Side-chain replacements in a nanobody against a Drosophila melanogaster protein

Target, a Drosophila melanogaster protein: MAPKFNNSADVLTLNIVDLRKIVPPAEIECLEQKKRNEEELKAEREDIHVKLNKTLQRLIRVDDQLEVDRISDQEYRYLESLRRRMSLRHQLLAERLVRVGSRLARAKFELSKLETAIYENLLNRGLI

Starting nanobody, numbered sequentially rather than by an antibody scheme: EVQLVESGGGLVQAGGSLRLSCVASGIILSKQGIAWYRQPPGNERDWVATIAGRQTFYADSVKGRFTVSRDNAKNTLYLQMNSLEPEDTATYYCWDNNNRIWGQGTLVTVSS

Structure prediction before any mutation:
């Protein structure tokens, strides 16, 4: 007997309204919660990218200003202080970006796992 | 117009080294915040390293093993990767933060 085809990449294609007809409400709520969590993490990642872009632009401008030959001592001290603060901000934002990326990867994995479990259950029961 | 082209990816044994290149056209790299990102199979792109002016920054997972540098004469960004581990397997991209442009990526596979 040939083995049955098992393609876990063919996770549920039905929209949430159709799923409510054949999936227990508790599983639907769990699915919706995981989708909200993923979307919240995507939004946080995008916000961090915007902030990183602004921080990098300031760092480039500060470095350019520090290379001017006739900069006063007071102006030099101000720009160096700003450079240090912006460098710290970049490092902290970049560290947050790595953490959000890890959380998003986990959230995507957990959502896909739940979708696969629901799909397999429906398939085994002949509902799809 | 503006293009970033990565190269230097390949198959390497764990503990090995590889140097990636990102050649830019249509921009001057020394005037940009430019970064390396990587996308492990089936995962999101993760930040690896940034060079901005004279400053370099690294993700904790690569500090001490990877070095980002720039050759202004060749308008080329480099990522020197040492002590490679299977967890470093990913497609590596360079990213121009100003123009929000990605390169096409270069695949690095680290075998155990």
């Amino acid at each position: 007997m040939a083995p049955k085809f098992n393609n876990s990449a063919d996770v549920l294609t039905l929209n949430i309204v159709d799923l409510r007809k054949i999936v227990p409400p508790a599983e639907i709520e769990c699915l919706e919660q995981k989708k909200r969590n993923e979307e919240e993490l995507k939004a946080e990642r995008e916000d961090i990218h915007v902030k990183l872009n602004k921080t990098l632009q300031r760092l480039i401008r500060v470095d350019d200003q520090l290379e001017v030959d006739r900069i006063s001592d007071q102006e030099y001290r101000y720009l160096e202080s700003l450079r240090r603060r912006m460098s710290l901000r970049h490092q902290l934002l970049a560290e947050r970006l790595v953490r959000v990326g890890s959380r998003l990867a986990r959230a995507k994995f957990e959502l896909s796992k739940l979708e696969t479990a629901i799909y397999e259950n429906l398939l085994n029961r002949g509902l799809i | 117009e503006v293009q970033l082209v990565e190269s230097g990816g390949g198959l390497v044994q764990a503990g090995g080294s590889l140097r990636l290149s990102c050649v830019a056209s249509g921009i001057i790299l020394s005037k940009q915040g430019i970064a390396w990102y990587r996308q492990p199979p089936g995962n999101e792109r993760d930040w690896v390293a940034t060079i901005a002016g004279r400053q370099t920054f690294y993700a904790d997972s690569v500090k001490g093993r990877f070095t980002v540098s720039r050759d202004n004469a060749k308008n080329t960004l480099y990522l020197q990767m040492n002590s490679l581990e299977p967890e470093d397997t990913a497609t590596y991209y360079c990213w121009d933060n100003n123009n929000r442009i990605w390169g096409q990526g270069t695949l690095v596979t680290v075998s155990s």

All structures and effects on binding described here came from computation, not from experiment.

T50Y was predicted to be highly damaging. In the starting design, Thr50 of CDR2 lay against target Leu56 and His90, whereas the tyrosine mutant could not be placed on the target with confidence. The site may have depended on the compact, branched shape of threonine.

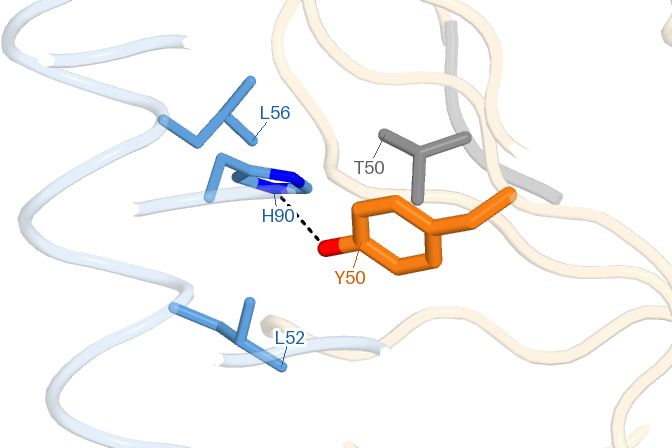
T50Y beside target Leu52, Leu56 and His90, with the old side chain in gray, the new one in orange and target residues in blue. Only one of the repeated predictions is pictured each time, with dashes for its possible hydrogen bonds; the description keeps to bonds found in a majority of the models.

In CDR1, G33I was predicted to weaken binding greatly. Gly33 had only grazed target Leu56 and Ile60. Isoleucine might seem a natural partner for these hydrophobic residues, but no reliable complex emerged, perhaps because there was little room for a side chain.

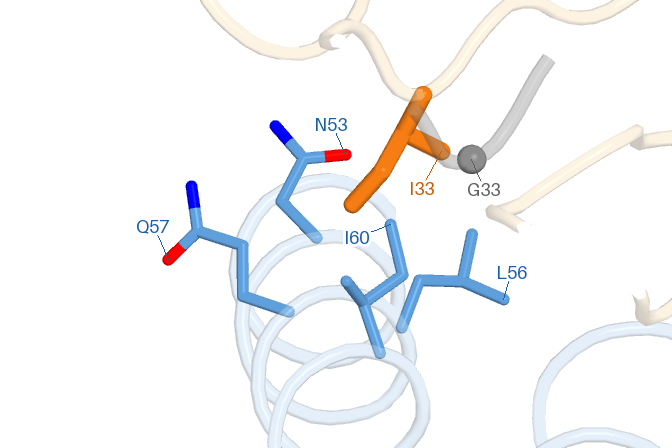
G33I with target Asn53, Leu56, Gln57 and Ile60.

G33P/R100I was predicted to impair binding severely. Proline restricted the backbone at position 33, while isoleucine removed a CDR3 arginine that had brushed target Glu46, Val50 and Asn53. The mutant's placement was uncertain, and either replacement could have been responsible.

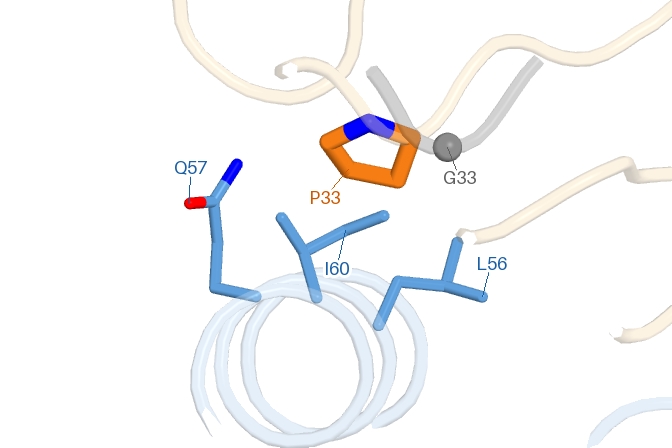
G33P with target Leu56, Gln57 and Ile60.

The CDR2 replacement A52R was predicted to be very damaging. Ala52 had sat at the edge of contact with target Leu56, Ile60 and Asp63. Arginine could in principle pair with Asp63, but the model found no convincing binding mode, suggesting that the side chain was too long for this spot.

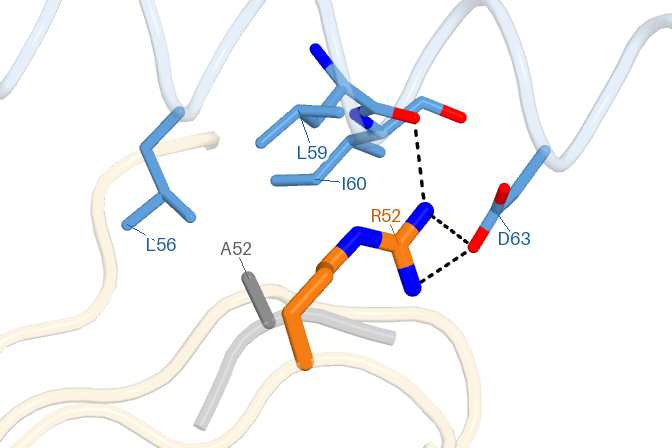
A52R with target Leu56, Leu59, Ile60 and Asp63.

F57Q/N97Q was predicted to weaken binding. Phe57 in CDR2 had rested on target Leu59, Ser87 and His90, and Asn97 in CDR3 had packed against target Asn53 and Leu56, hydrogen bonding to the former. The mutant had no dependable position on the target. Losing the ring or lengthening the amide could each have contributed.

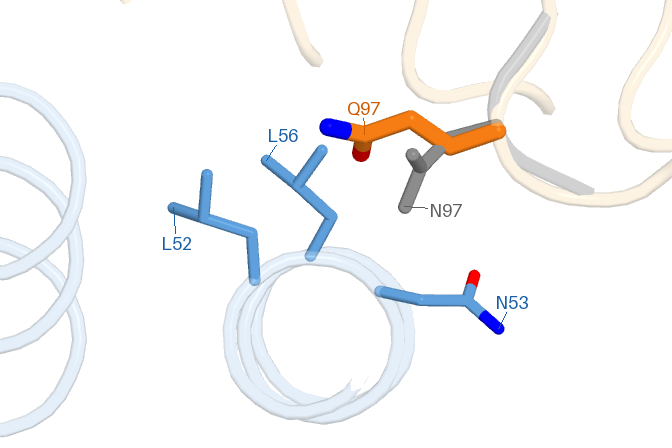
N97Q overlaid on the earlier design's pose, with target Leu52, Asn53 and Leu56.

G33H was predicted to impair binding sharply. An imidazole ring took the place of glycine's light touch on target Leu56 and Ile60, and the complex became uncertain. Since a polar ring fared as poorly as isoleucine, the likely difficulty was crowding or the loss of glycine's backbone freedom.

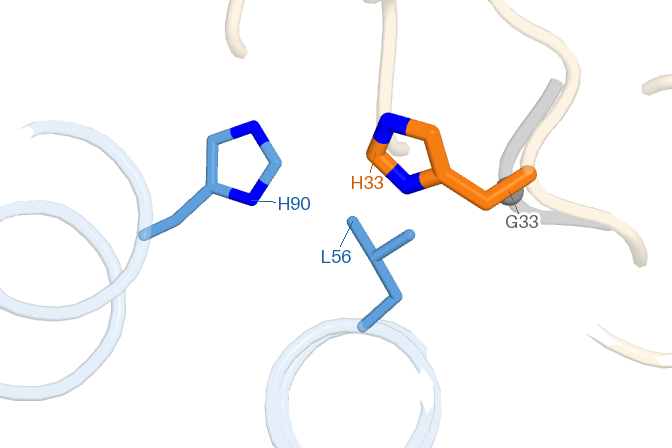
G33H with target Leu56 and His90.

Together, G33K/N97L were predicted to be strongly damaging. Lysine brought length and charge to the glycine site, and leucine could not reproduce the side-chain hydrogen bonding of Asn97 near target Asn53. No trustworthy arrangement was found, and the effects of the two replacements could not be separated.

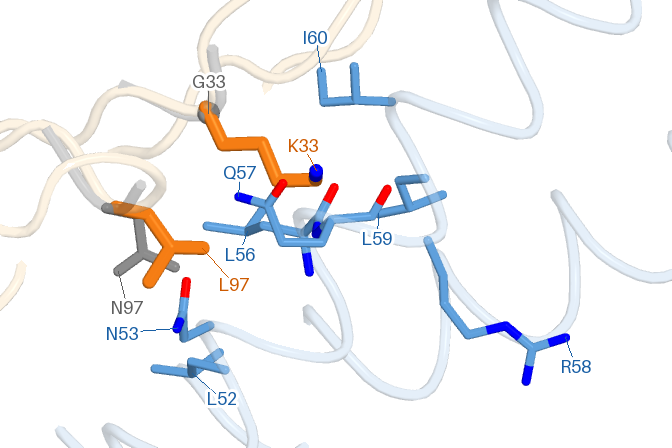
G33K/N97L overlaid on the earlier design's pose, with target residues including Asn53, Leu56, Gln57 and Ile60.

K31R/A52D was predicted to strengthen binding, and this mutant became the working design. The local contacts did not explain the gain. In CDR1, Lys31 had skimmed target Ile60 and Arg31 held no steady contact, while Asp52 sat near the like charge of target Asp63.

Elsewhere, binder Tyr37 gained a hydrogen bond to target His49, binder Asn43 settled against target Ala105, and binder Arg45 made a backbone hydrogen bond with the target's own Arg45. Hydrogen bonds from binder Arg54 to target Asp63 and from binder Asn97 to target Asn53 were lost. The nanobody may have shifted slightly, but neither replacement could be credited alone.

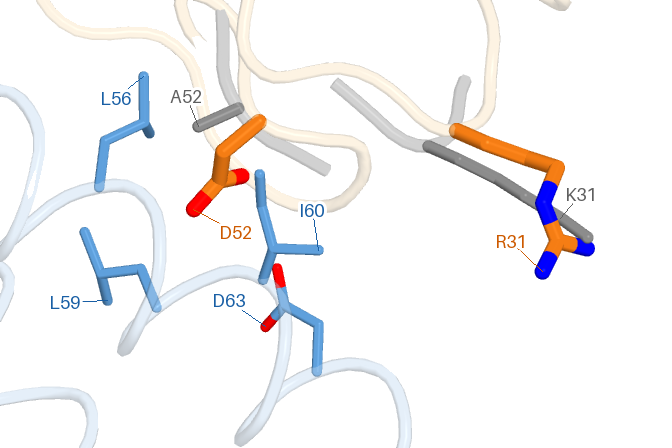
K31R/A52D with target Leu56, Leu59, Ile60 and Asp63.

T50W/A59K was predicted to weaken binding drastically. In the working design, Thr50 hydrogen bonded to target His90 as well as packing on it and Leu56, and Ala59 in CDR2 lay just within reach of target Glu95. Although lysine offered a complementary charge, the mutant lacked a credible binding mode. The earlier tyrosine result cast suspicion on tryptophan, without clearing lysine.

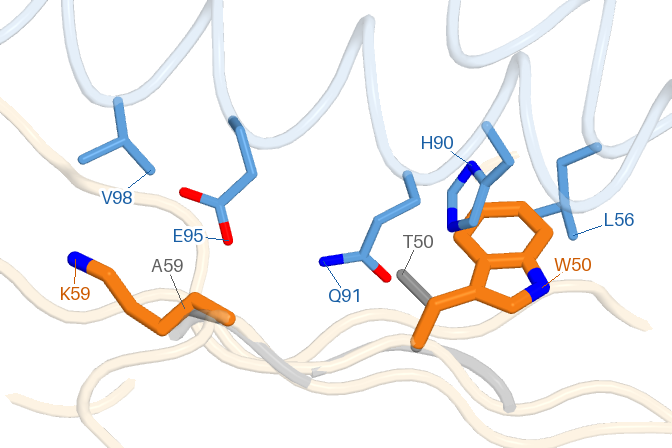
T50W/A59K overlaid on the earlier design's pose, with target Leu56, His90, Gln91, Glu95 and Val98.

F57Y was predicted to improve binding and was carried forward. Tyrosine kept the packing on target Ser87 and His90, gave up that on Leu59, and added hydrogen bonds to target Arg83 and Ser87. Binder Asp52 also gained a salt bridge to Arg83, and binder Arg54 packed against the same residue. The hydroxyl probably suited these polar neighbors while the ring preserved the fit.

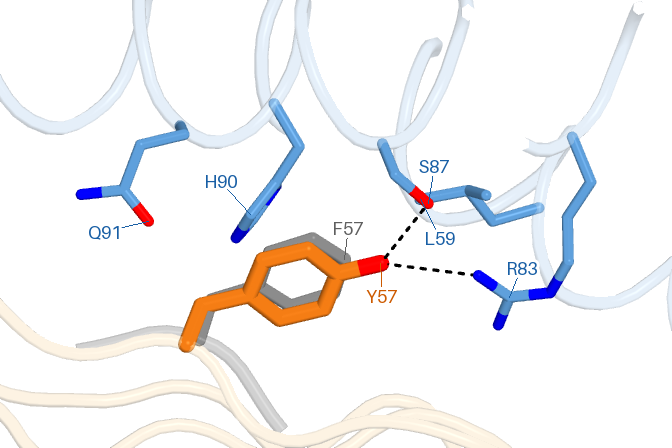
F57Y with target Leu59, Arg83, Ser87, His90 and Gln91.

R54N was predicted to be severely damaging. Arg54 in CDR2 had stretched across target Asp63, Leu66 and Arg83 and formed a salt bridge with target Glu80. Asparagine removed the charge repulsion with Arg83, yet the mutant could not be positioned reliably. Arginine's reach and charge apparently outweighed that repulsion.

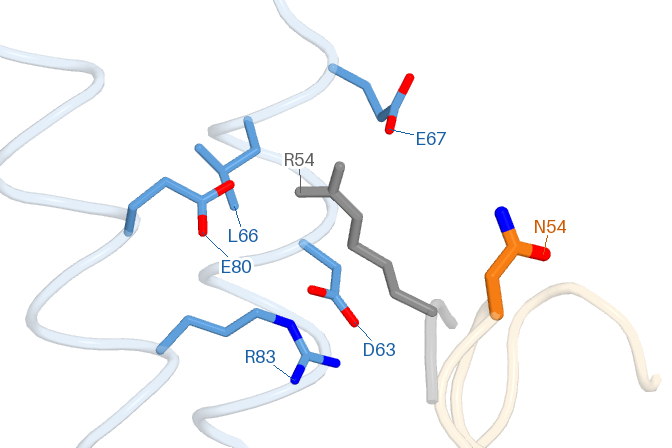
R54N overlaid on the earlier design's pose, with target Asp63, Leu66, Glu67, Glu80 and Arg83.

On its own, R100I was predicted to impair binding heavily. Arg100 had made only a glancing contact with target Asn53, so the interface did not explain why the complex became uncertain. An effect on the shape of CDR3 or on overall charge was possible.

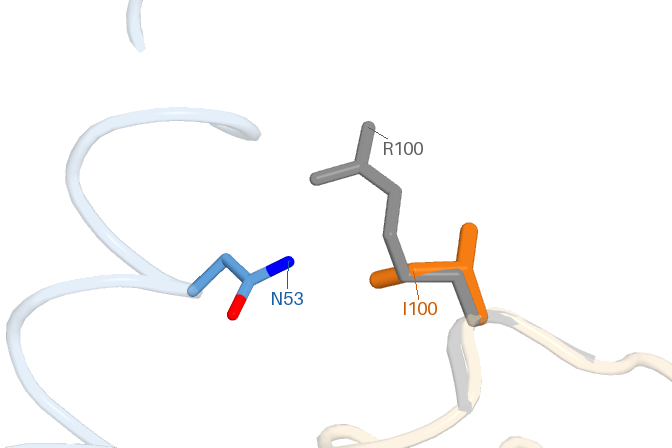
R100I overlaid on the earlier design's pose, with target Asn53.

Y57K was predicted to weaken binding substantially. Tyr57 had hydrogen bonded to target Arg83 and Ser87 and leaned on Ser87 and His90, whereas the lysine mutant had no well-defined placement. A flexible chain was probably a poor substitute for the ring, and its positive charge may have been unwelcome near Arg83.

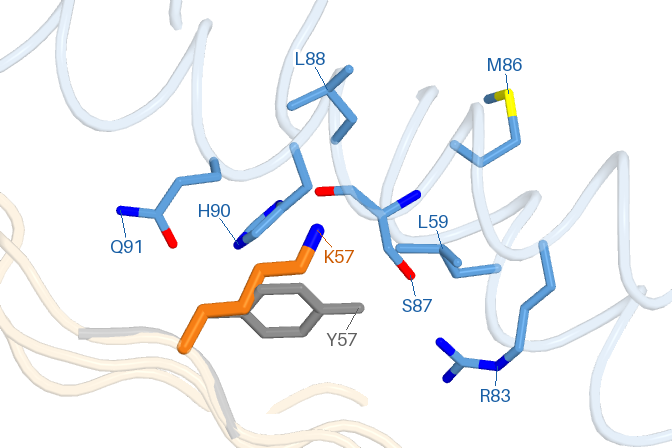
Y57K overlaid on the earlier design's pose, with target residues including Leu59, Arg83, Ser87 and His90.

G53R, in CDR2, was predicted to be advantageous and joined the working design. Gly53 had offered a backbone hydrogen bond to target Asp63. Arg53 instead lay along target Ile60 and Asp63 and formed salt bridges with target Asp64 and Glu67, which binder Arg31 now also engaged. Matching this acidic patch seemed to outweigh the loss of binder Arg54's packing on Asp63 and of binder Tyr57's hydrogen bond to target Arg83.

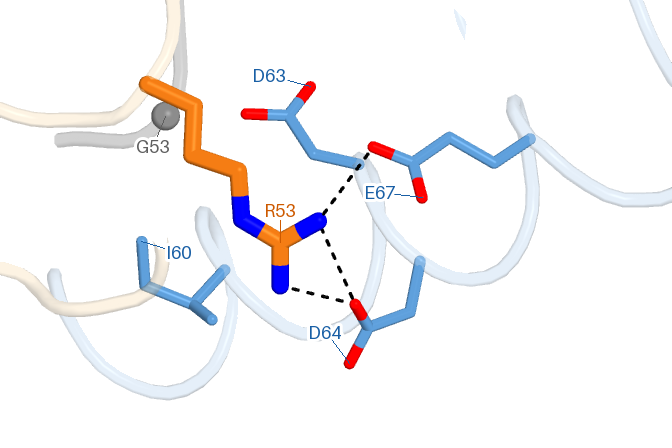
G53R with target Ile60, Asp63, Asp64 and Glu67.

Repeated in the updated working design, T50Y was again predicted to be highly damaging. Threonine's packing on target Leu56 and His90 and its hydrogen bond to His90 gave way to an uncertain complex. The new contacts elsewhere evidently did not make up for the change.

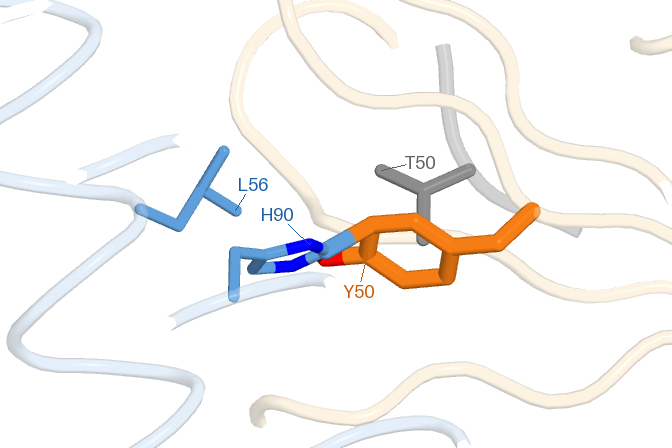
T50Y with target Leu56 and His90.

I34D/Y57D was predicted to impair binding greatly. Ile34 in CDR1 had scarcely met target Leu56, but this position usually faces a nanobody's core, where a charge is costly. Asp57 lacked the ring that had rested on target Ser87 and His90. Either change might have accounted for the absence of a reliable complex.

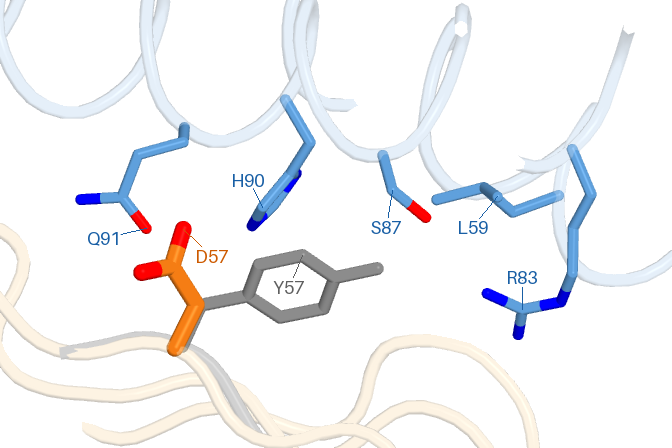
Y57D overlaid on the earlier design's pose, with target Leu59, Arg83, Ser87, His90 and Gln91.

T50N was predicted to weaken binding severely. Asparagine is fairly small and can hydrogen bond, yet the mutant found no convincing fit. Bulk alone therefore seemed not to explain this position, which probably needed threonine's particular arrangement of methyl and hydroxyl against target Leu56 and His90.

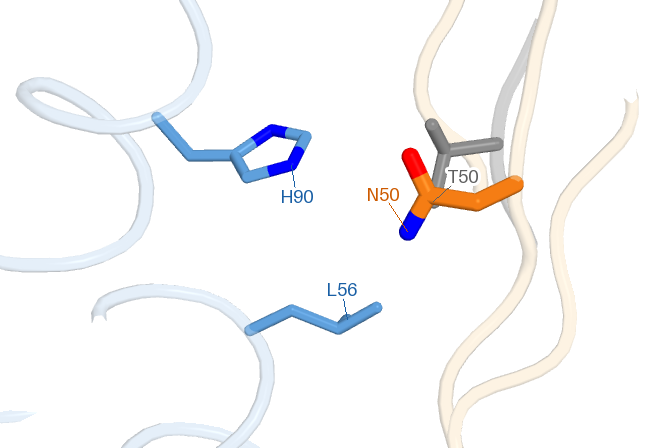
T50N with target Leu56 and His90.

Q55E/Y57L was predicted to be very damaging. Gln55 in CDR2 had hydrogen bonded to target Arg83, and glutamate might have made that a salt bridge. Leucine, however, lacked both the flat ring and the hydroxyl that Tyr57 had presented to target Ser87 and His90. The mutant's position was unresolved, and so was the share of each replacement in the result.

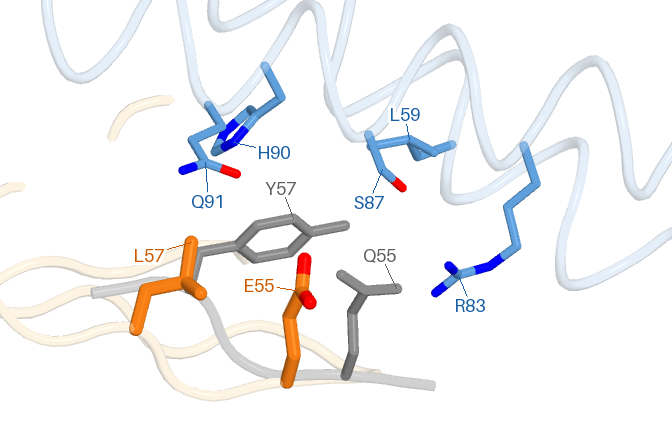
Q55E/Y57L with target Leu59, Arg83, Ser87, His90 and Gln91.

The best design overall carried K31R/A52D/G53R/F57Y. It had a confidently modelled interface and was predicted to bind far better than the starting nanobody.

Final sequence: EVQLVESGGGLVQAGGSLRLSCVASGIILSRQGIAWYRQPPGNERDWVATIDRRQTYYADSVKGRFTVSRDNAKNTLYLQMNSLEPEDTATYYCWDNNNRIWGQGTLVTVSS

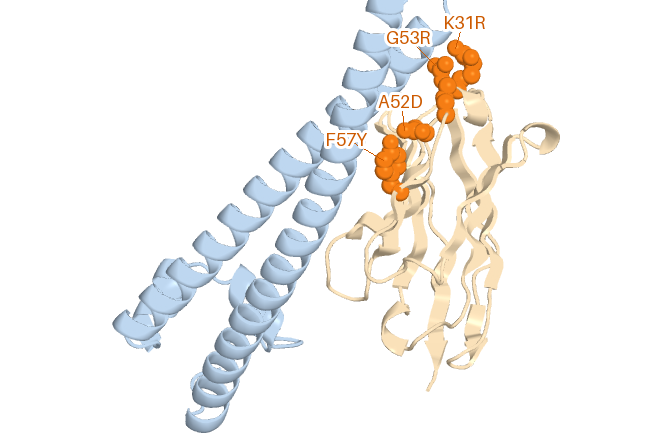
The whole final complex, with the target in pale blue, the binder in pale orange and side chains that differ from the start as orange spheres.

On this helical target, the predictions favored long, positively charged side chains facing the acidic residues. Binder Arg31 and Arg53 paired with target Asp64 and Glu67, and binder Arg54 with target Asp63 and Glu80. Target Arg83 was met by binder Asp52 and Gln55. Target Ser87 and His90 were best served by an aromatic residue at binder position 57, preferably tyrosine, and Leu56 and His90 by threonine at position 50.

The rest of the modelled interface came largely from framework and CDR3 residues that stayed as they began. Binder Tyr37 and Trp47 laid their rings on target His49, Ala94, Leu97 and Val98, and binder Glu44 paired with target Lys108. Binder Trp95 and Asn97 packed on and hydrogen bonded to target Asn53. Of these, only Asn97 was varied, and never alone.

The predictions argued against replacing binder Gly33, Thr50, Arg54 or Arg100, placing arginine at position 52, or giving up the ring at position 57. Sparse contact was no sign that a position was free to change. The favored design kept the close fit around target Leu56 and His90 and added polar and charged partners beside it.